An antibody Fv against an archaeal PEP-utilising enzyme mobile domain

How does an antibody cover a surface where oily and charged groups sit side by side? Burying a hydrophobic side chain is generally favorable, but burying a charge strips away water that has to be compensated. That was the problem at this site on an archaeal PEP-utilising enzyme mobile domain-containing protein, where helices and loops displayed isoleucines, prolines and a tryptophan among lysines and acidic residues.

The target sequence was: MSSWWPAELRRVGVGLITLRLSAEGELRVVKSIQDVIKLWKEGPDGKIVLVEDAGTTTLAPVLPKLAGVVCTSGALGSHLAIVTRELQIPALMGTKLETSESLDRKRVAIQPDEGAGGVLLLSE

The starting Fv was: VH: QVQLVQSGAEVKKPGSSVKVSCKASGYTSDFLAIEWVRQAPGQGLEWMGIIFIGEGAADYNQRFKGRVTITADESTSTAYMELSSLRSEDTAVYYCARWSLLRANGLDLWGQGTLVTVSS VL: DIVMTQTPLSLSVTPGQPASISCRSSQSLVSRNGNSDLHWYLQKPGQSPQLLIYEVSNRDSGVPDRFSGSGSGTDFTLKISRVEAEDVGVYYCMQRLGIQGTFGQGTKLEIK

The two are predicted to dock like this:
Amino acid sequence: MSSWWPAELRRVGVGLITLRLSAEGELRVVKSIQDVIKLWKEGPDGKIVLVEDAGTTTLAPVLPKLAGVVCTSGALGSHLAIVTRELQIPALMGTKLETSESLDRKRVAIQPDEGAGGVLLLSE
Amino acid sequence: QVQLVQSGAEVKKPGSSVKVSCKASGYTSDFLAIEWVRQAPGQGLEWMGIIFIGEGAADYNQRFKGRVTITADESTSTAYMELSSLRSEDTAVYYCARWSLLRANGLDLWGQGTLVTVSS
Amino acid sequence: DIVMTQTPLSLSVTPGQPASISCRSSQSLVSRNGNSDLHWYLQKPGQSPQLLIYEVSNRDSGVPDRFSGSGSGTDFTLKISRVEAEDVGVYYCMQRLGIQGTFGQGTKLEIK
């Protein structure tokens, strides 16, 4: 981790970032449409969503309100990456998580790194 | 060319149930979710619920206290709304409408409406 | 529930004159990126509602440019610069901040 990171932030993932924009917010794990409905009811504004499927359109109702997306699959050409780019929402694609702890409802950040790289940071 | 076509008008007795259908005439990719809105005679619009067609997942206005069930058949591109324990105040025109991502969660296509009359 | 309040509930307009309809929400509709999920629908006599304006100020396809929307936060306005006979009907605002949308009571526009 570079000296630019606050002492209270820990890197917990690396991937490819769709836009050179940073985002922060409460992370929500989404595995199903039921999770999307719950997020929409609770307030999707400013949240960061963690998904596995880069081709899903199930995020559509909440996607424009998100601060960012973390996807553990896909690449910069994936459907999710294209849609989030059009919406100007940073997405971290092909993310390799570096922790086994649950990130659900934790405060996180997505930040650009060198080149097309990006990182997922956990606020402790 | 793209439209929502609803089932015909119904006359029902209090205490019975009604099931209204809403068939989409386009490709399924144009219809990710269908919503239901009703309008009592001379009154405004009241949101009833939504269904995500592919997943079959629905959510409801709690005002109806579980009297509403919304389902879908993806293979026929058809959504259904069932209202049980009918009362005279349930007399209304029932609309289905298409949820739209490109219109910021607005309802950009509406069915023609189905009049349900509840009378003894 | 988010309550949407429209004023006036009814107005009668001479053709060619402007009309203005207010919509107020019981809580802010502004999302993180500054947009508000506030939509306007028109229900012409004997017809289904149709989307008119989405996200405060964007006209749906085919909507004449005499229709405009504005506002933010809790206060929103629909304006018709020059009312025509085809504009007769009931106008509804609708919020969509969460999954349950709610509509205003409606504003009936009539020609004098």

All structures and outcomes here were computed predictions, with no experimental support. Numbering runs sequentially along each chain, without an antibody numbering scheme. Binder residues are marked heavy or light, and unmarked residues belong to the target.

At the start, CDR-H2 lay against the target helix carrying I33, I37, W40 and K41, while CDR-H3 reached A60, P61 and P64. CDR-L3 gathered around W40, and CDR-L1 met D45 and K65. Each step was made from the best design so far, called the reference, and compared with it.

The first step was light R96F in CDR-L3, where the arginine rested against W40. Predicted affinity fell. The variant could not be placed reliably on the target, so no new contacts could be read. Pairing two aromatic rings can be attractive, but a rigid phenyl group may have fitted poorly where a flexible, charged chain had been.

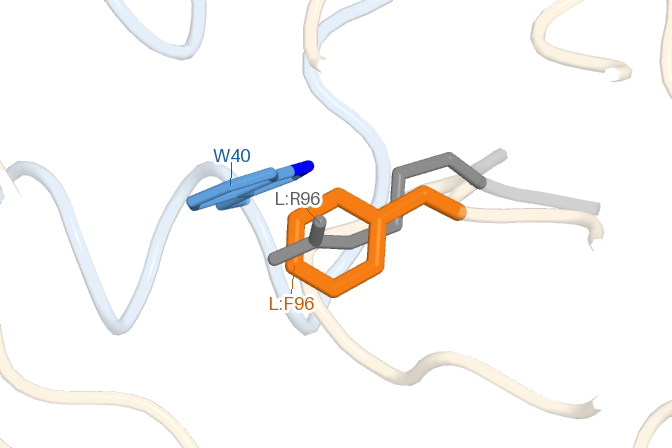
Light R96F overlaid on the earlier pose, with the old side chain in gray, the new one in orange and target W40 in blue. Dashes in these pictures mark polar contacts in a single prediction; the text goes by what most predictions agree on, which may be fewer bonds.

Next came light S31W in CDR-L1. The serine only grazed D45 and K65. This replacement was expected to enhance affinity, and it became part of the reference. The tryptophan lay against D45, P64 and K65, although light R32 lost its contact with G46. The indole probably filled space that serine could not, offering a broad face to the proline ring and the hydrocarbon stretch of the lysine.

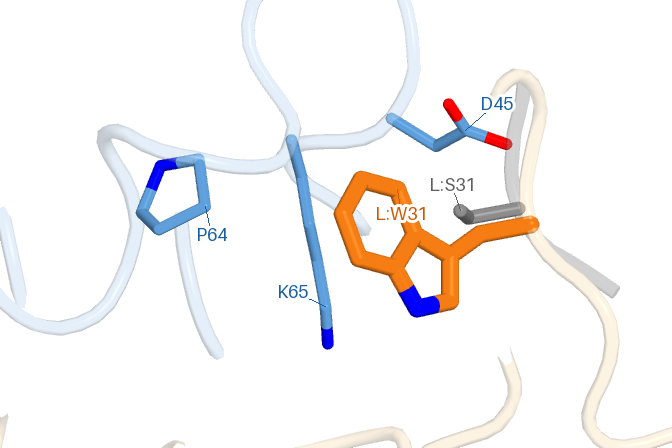
Light S31W with target D45, P64 and K65.

The third step combined light W31L with light I99L in CDR-L3. The tryptophan covered D45, P64 and K65, and the isoleucine sat among I37, W40 and K41. The pair underperformed badly in silico, and no dependable pose emerged. Both positions remained hydrophobic, which suggested that size or shape mattered at one or both: leucine is smaller than tryptophan and branches differently from isoleucine.

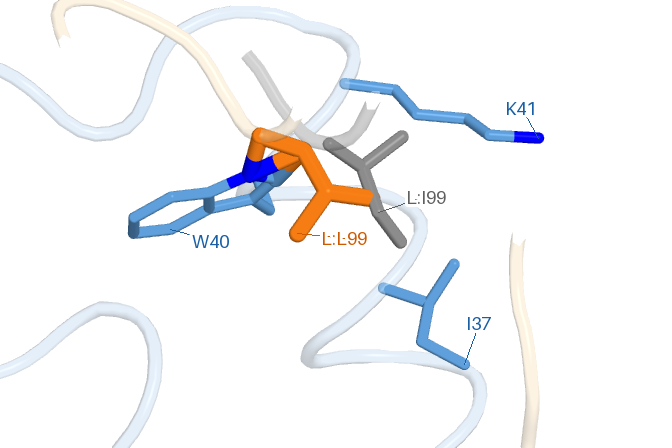
Light I99L with target I37, W40 and K41.

Step four paired light D37E with light G98A. The aspartate, in CDR-L1, formed a salt bridge with K65, and the glycine, in CDR-L3, hydrogen-bonded to W40 through its backbone. Together the replacements were expected to hurt. The glutamate still touched K65 but lost the salt bridge, and the alanine merely brushed W40, while the backbone of light L97 gained a hydrogen bond to W40. An extra methylene may have misplaced the carboxylate, or the alanine may have shifted the loop.

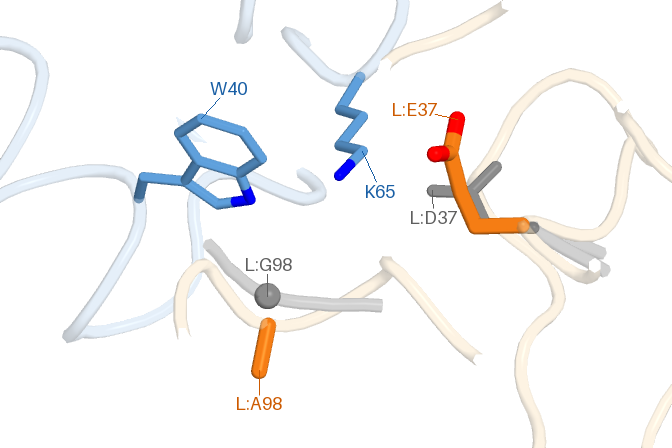
Light D37E and light G98A with target W40 and K65.

Step five, light G98R, changed only that glycine, with its backbone bond to W40. Predicted affinity rose, and the arginine was carried forward. It lay along E42 and G43, where the target helix gave way to a loop. Light R32 gained a hydrogen bond to the L66 backbone, while heavy W99 lost contact with A60 and light L97 lost a backbone bond to K65. The long side chain plausibly helped by reaching surface unavailable to glycine.

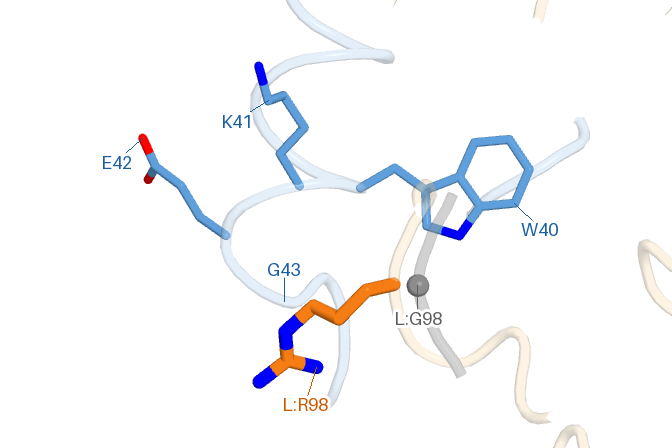
Light G98R with target W40, K41, E42 and G43.

Step six was light I99K, at the isoleucine nestled against I37, W40 and K41. It was predicted to destabilize the complex severely, and the model no longer settled on a binding arrangement. A likely reason was that lysine brought a charge into a largely hydrophobic contact, close to the like charge of K41.

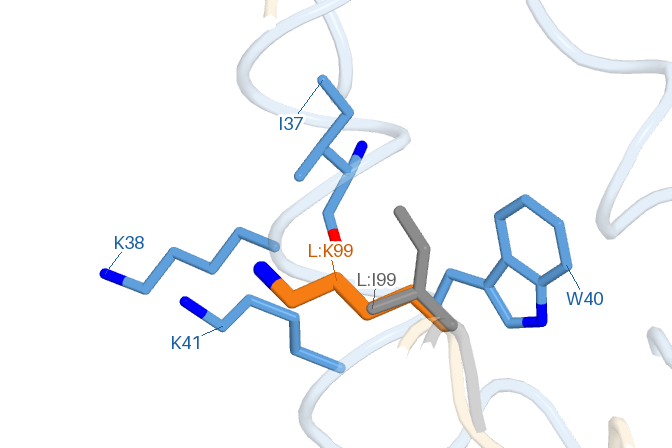
Light I99K overlaid on the earlier pose, with target I37, K38, W40 and K41.

The seventh step joined heavy E55M in CDR-H2 to light R96L. The glutamate leaned on I33, and the arginine on W40. Predicted affinity fell sharply, leaving no trustworthy structure to inspect. The two effects could not be separated, though this was the second loss involving a hydrophobic replacement of light R96, consistent with a role for the arginine's length or polarity.

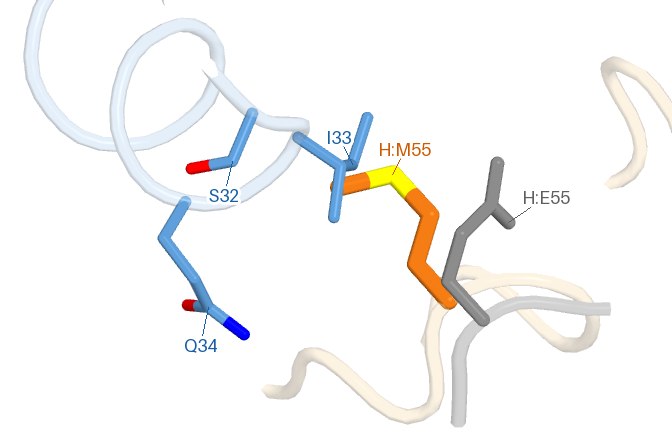
Heavy E55M overlaid on the earlier pose, with target S32, I33 and Q34.

Step eight brought heavy A104G in CDR-H3 together with light L97W in CDR-L3. The alanine had no lasting contact with the target, and the leucine touched K65. The variant outperformed the reference in silico, and both replacements were kept.

The new tryptophan lay against D45 and K65, with backbone hydrogen bonds to W40 and K65, and light R96 gained a backbone bond to K65. In exchange, heavy F52 left P61, light R98 left E42, and light R32 lost its bond to L66. The contacts made the tryptophan the more obvious explanation, but the glycine, though still away from the target, could have contributed by letting CDR-H3 adjust.

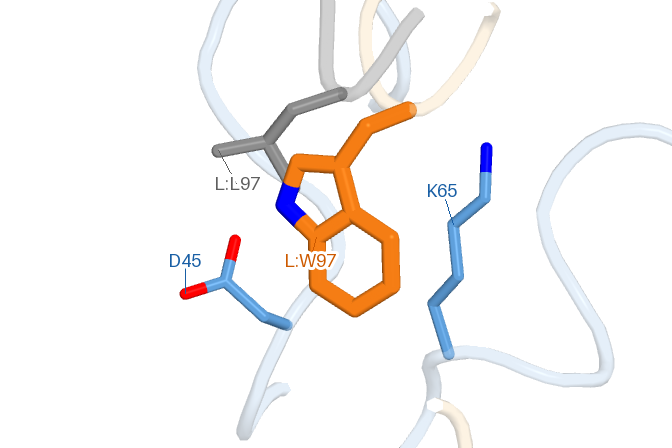
Light L97W with target D45 and K65.

Step nine combined light R32S with light W97L. The arginine, in CDR-L1, skimmed P64, A67, L87, Q88 and I89, while the tryptophan held its contacts with W40, D45 and K65. The pair was expected to reduce affinity greatly. The serine made only glancing contact with P64, K65 and L66. The leucine kept the bond to W40 and still touched K65, but no longer reached D45, and the backbone bonds from light positions 96 and 97 to K65 disappeared. The tryptophan may have supported that network, although the serine could also have contributed to the loss.

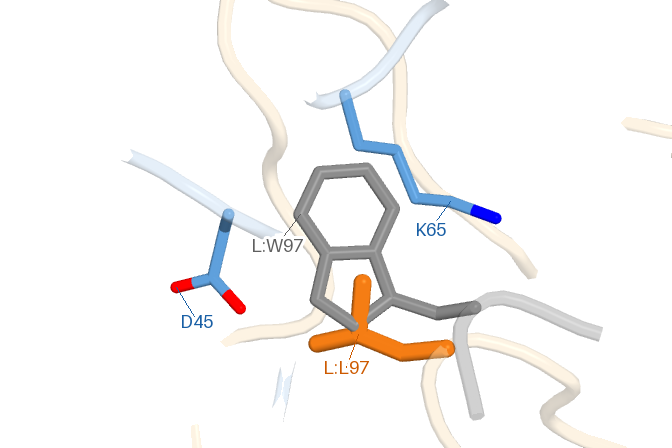
Light W97L with target D45 and K65.

The tenth step, light R32W, replaced only that arginine, loosely placed near P64, A67 and L87 through I89. This variant underperformed in silico. Yet the tryptophan settled against K65, L66 and A67 and hydrogen-bonded to the L66 backbone. The contacts did not explain the result, a reminder that touching more of a target need not improve a design.

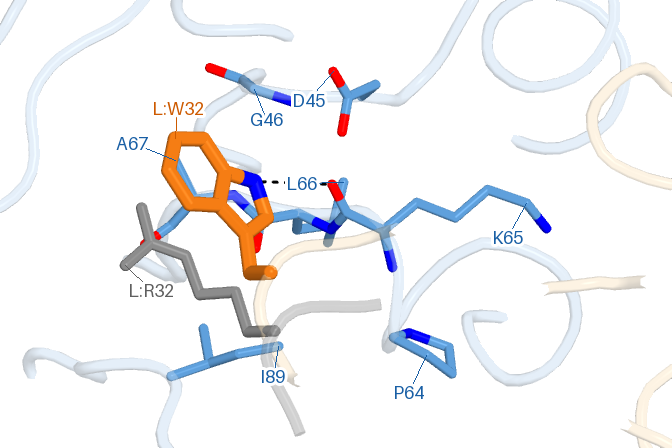
Light R32W with nearby target residues, including K65, L66 and A67.

Step eleven made light W31L and light I99K together. In this reference the tryptophan covered P64 and K65, and the isoleucine still met I37, W40 and K41. Predicted affinity fell steeply, and the binder's position became uncertain. The lysine had been damaging alone in step six, so the result said little about the leucine.

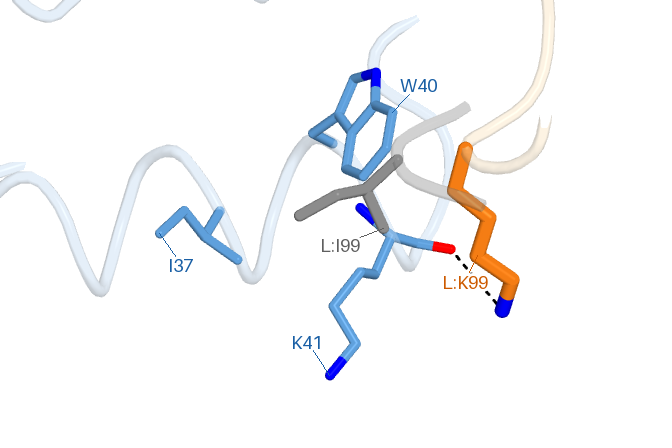
Light I99K with target I37, W40 and K41.

Step twelve applied light I99K alone, changing the contact with I37, W40 and K41 in a loop that, unlike in step six, carried light W97. Again it was expected to hurt badly, and again no credible pose was found. The remodelled loop evidently could not compensate for putting lysine in place of this isoleucine.

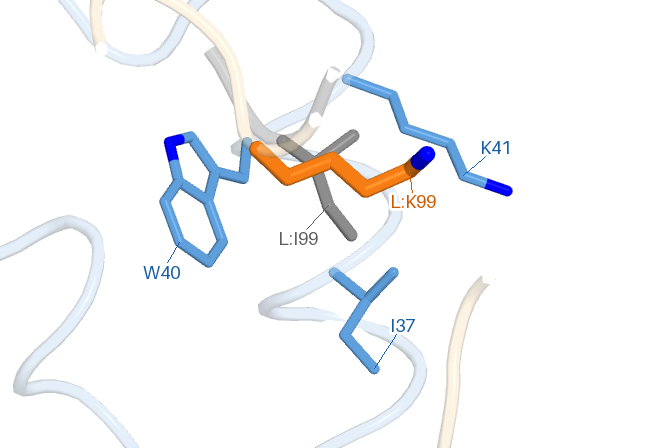
Light I99K beside target I37, W40 and K41.

Step thirteen was heavy L102F, at a CDR-H3 leucine with no persistent target contact. Predicted affinity was essentially unchanged, and the reference kept its leucine. The phenylalanine did not engage the target either, so its larger surface presumably had nothing to work on.

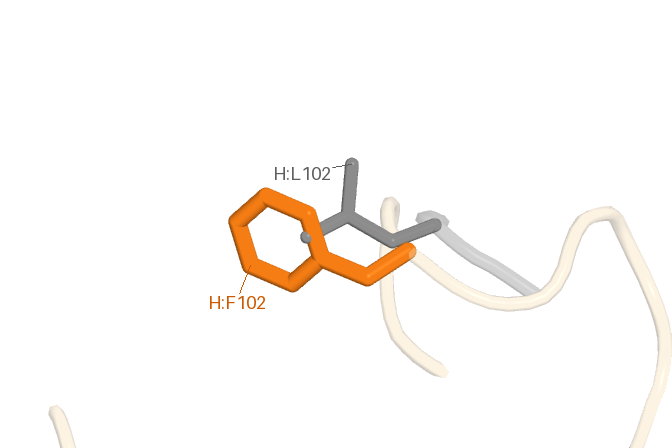
Heavy L102F, with no target residue near enough to be drawn.

Step fourteen, light D37Q, put a neutral amide in place of the aspartate that touched K65 and paired with its charge. It was predicted to destabilize the complex strongly. The glutamine made no sustained target contact. Elsewhere, light W97 lost its backbone bond to W40 and took over G43 from light R98, while heavy F52 reached P61 and light R32 reached A67. The missing salt bridge was the likeliest cause, in keeping with step four, where glutamate had also failed to form it.

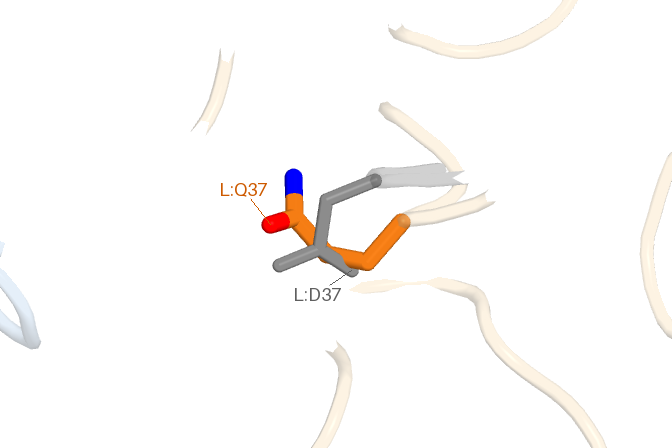
Light D37Q with the old binder overlaid on the new pose and no target residue near enough to be drawn.

In step fifteen, light W97L accompanied light I99K. The tryptophan had engaged W40, D45 and K65, and the isoleucine I37, W40 and K41. The variant underperformed by a wide margin in silico and yielded no reliable complex. The lysine alone could have accounted for that, so the leucine's share remained unknown.

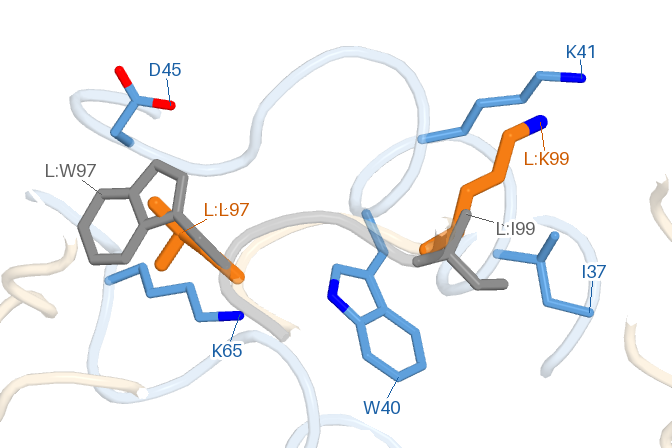
Light W97L and light I99K overlaid on the earlier pose, with target I37, W40, K41, D45 and K65.

Step sixteen was heavy N105R in CDR-H3. The asparagine fitted against W40 and P61 and hydrogen-bonded to the P61 backbone. The replacement was expected to reduce affinity markedly. The arginine bonded to the A60 backbone instead, lay on P64 and brought its positive charge close to K65. It was probably too long for the asparagine's niche, with repulsion from the lysine adding to the cost.

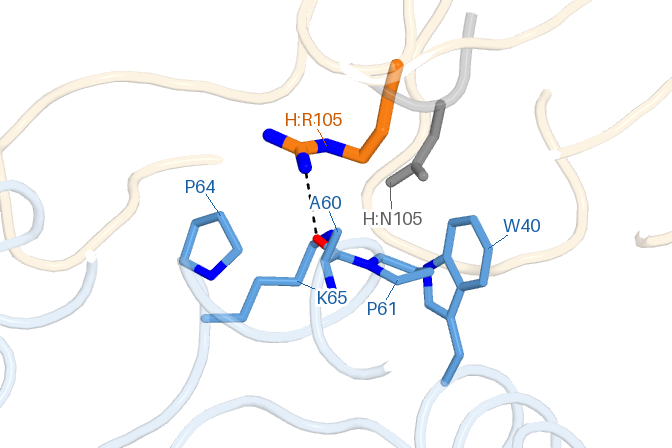
Heavy N105R with target W40, A60, P61, P64 and K65.

Step seventeen was light W97R, at the tryptophan that covered D45 and K65 and made backbone bonds to W40 and K65. Predicted affinity fell a long way. The arginine formed a salt bridge with D45, but the tryptophan's other contacts vanished, as did the backbone bond from light R96 to W40. A new charge pair apparently could not replace the ring's packing and the loop geometry that went with it.

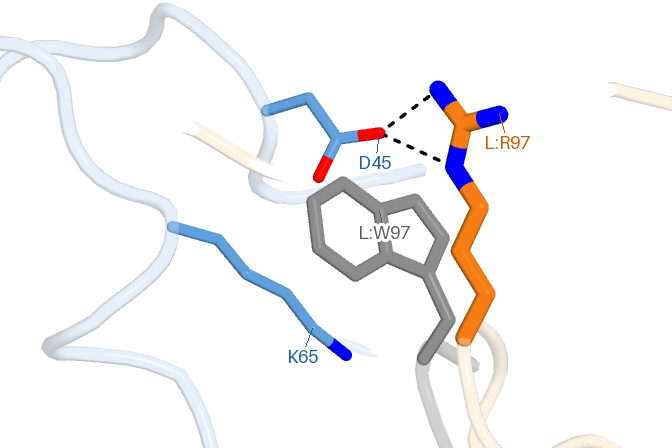
Light W97R with target D45 and K65.

The best design overall was therefore the reference from step eight, carrying light S31W, light L97W, light G98R and heavy A104G. It far outperformed the start in silico, and its interface was predicted with confidence.

Its sequence was: VH: QVQLVQSGAEVKKPGSSVKVSCKASGYTSDFLAIEWVRQAPGQGLEWMGIIFIGEGAADYNQRFKGRVTITADESTSTAYMELSSLRSEDTAVYYCARWSLLRGNGLDLWGQGTLVTVSS VL: DIVMTQTPLSLSVTPGQPASISCRSSQSLVWRNGNSDLHWYLQKPGQSPQLLIYEVSNRDSGVPDRFSGSGSGTDFTLKISRVEAEDVGVYYCMQRWRIQGTFGQGTKLEIK

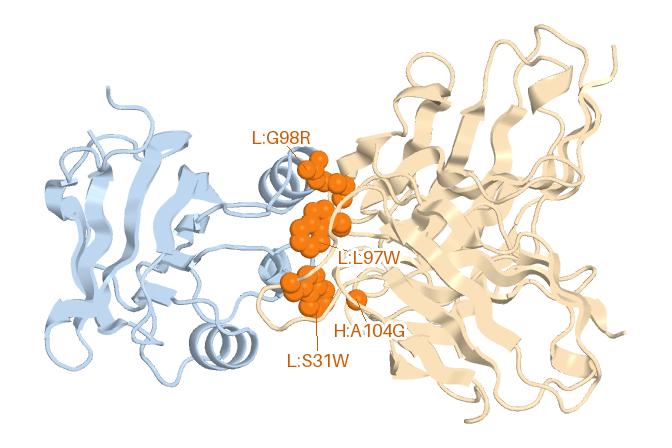
The whole final complex, with the target in pale blue, the binder in pale orange and the side chains that differ from the start as orange spheres.

What, then, did this target want? The predictions favored a binder organized around W40 and K65. Near W40, they preferred hydrophobic, branched light I99, arginine at light 96, and compact heavy N105 bonded to the P61 backbone. Near K65, they preferred the short acid light D37 for the salt bridge and broad aromatic rings at light 31 and 97, with the CDR-L3 backbone hydrogen-bonding to both W40 and K65. A long, basic side chain suited light 98, which in the final model touched G43 and paired with D45. Heavy F52 on I33 and I37, heavy W99 on P61 and the salt bridge from heavy D59 to K41 also carried the modelled interface, but were never varied.

The predictions argued against lysine at light 99, arginine at light 97 or heavy 105, hydrophobic replacements at light 96, tryptophan at light 32, and giving up the aspartate at light 37. They favored extra bulk at selected light-chain positions, with the hydrophobic contact at W40 and the charge pair at K65 left intact.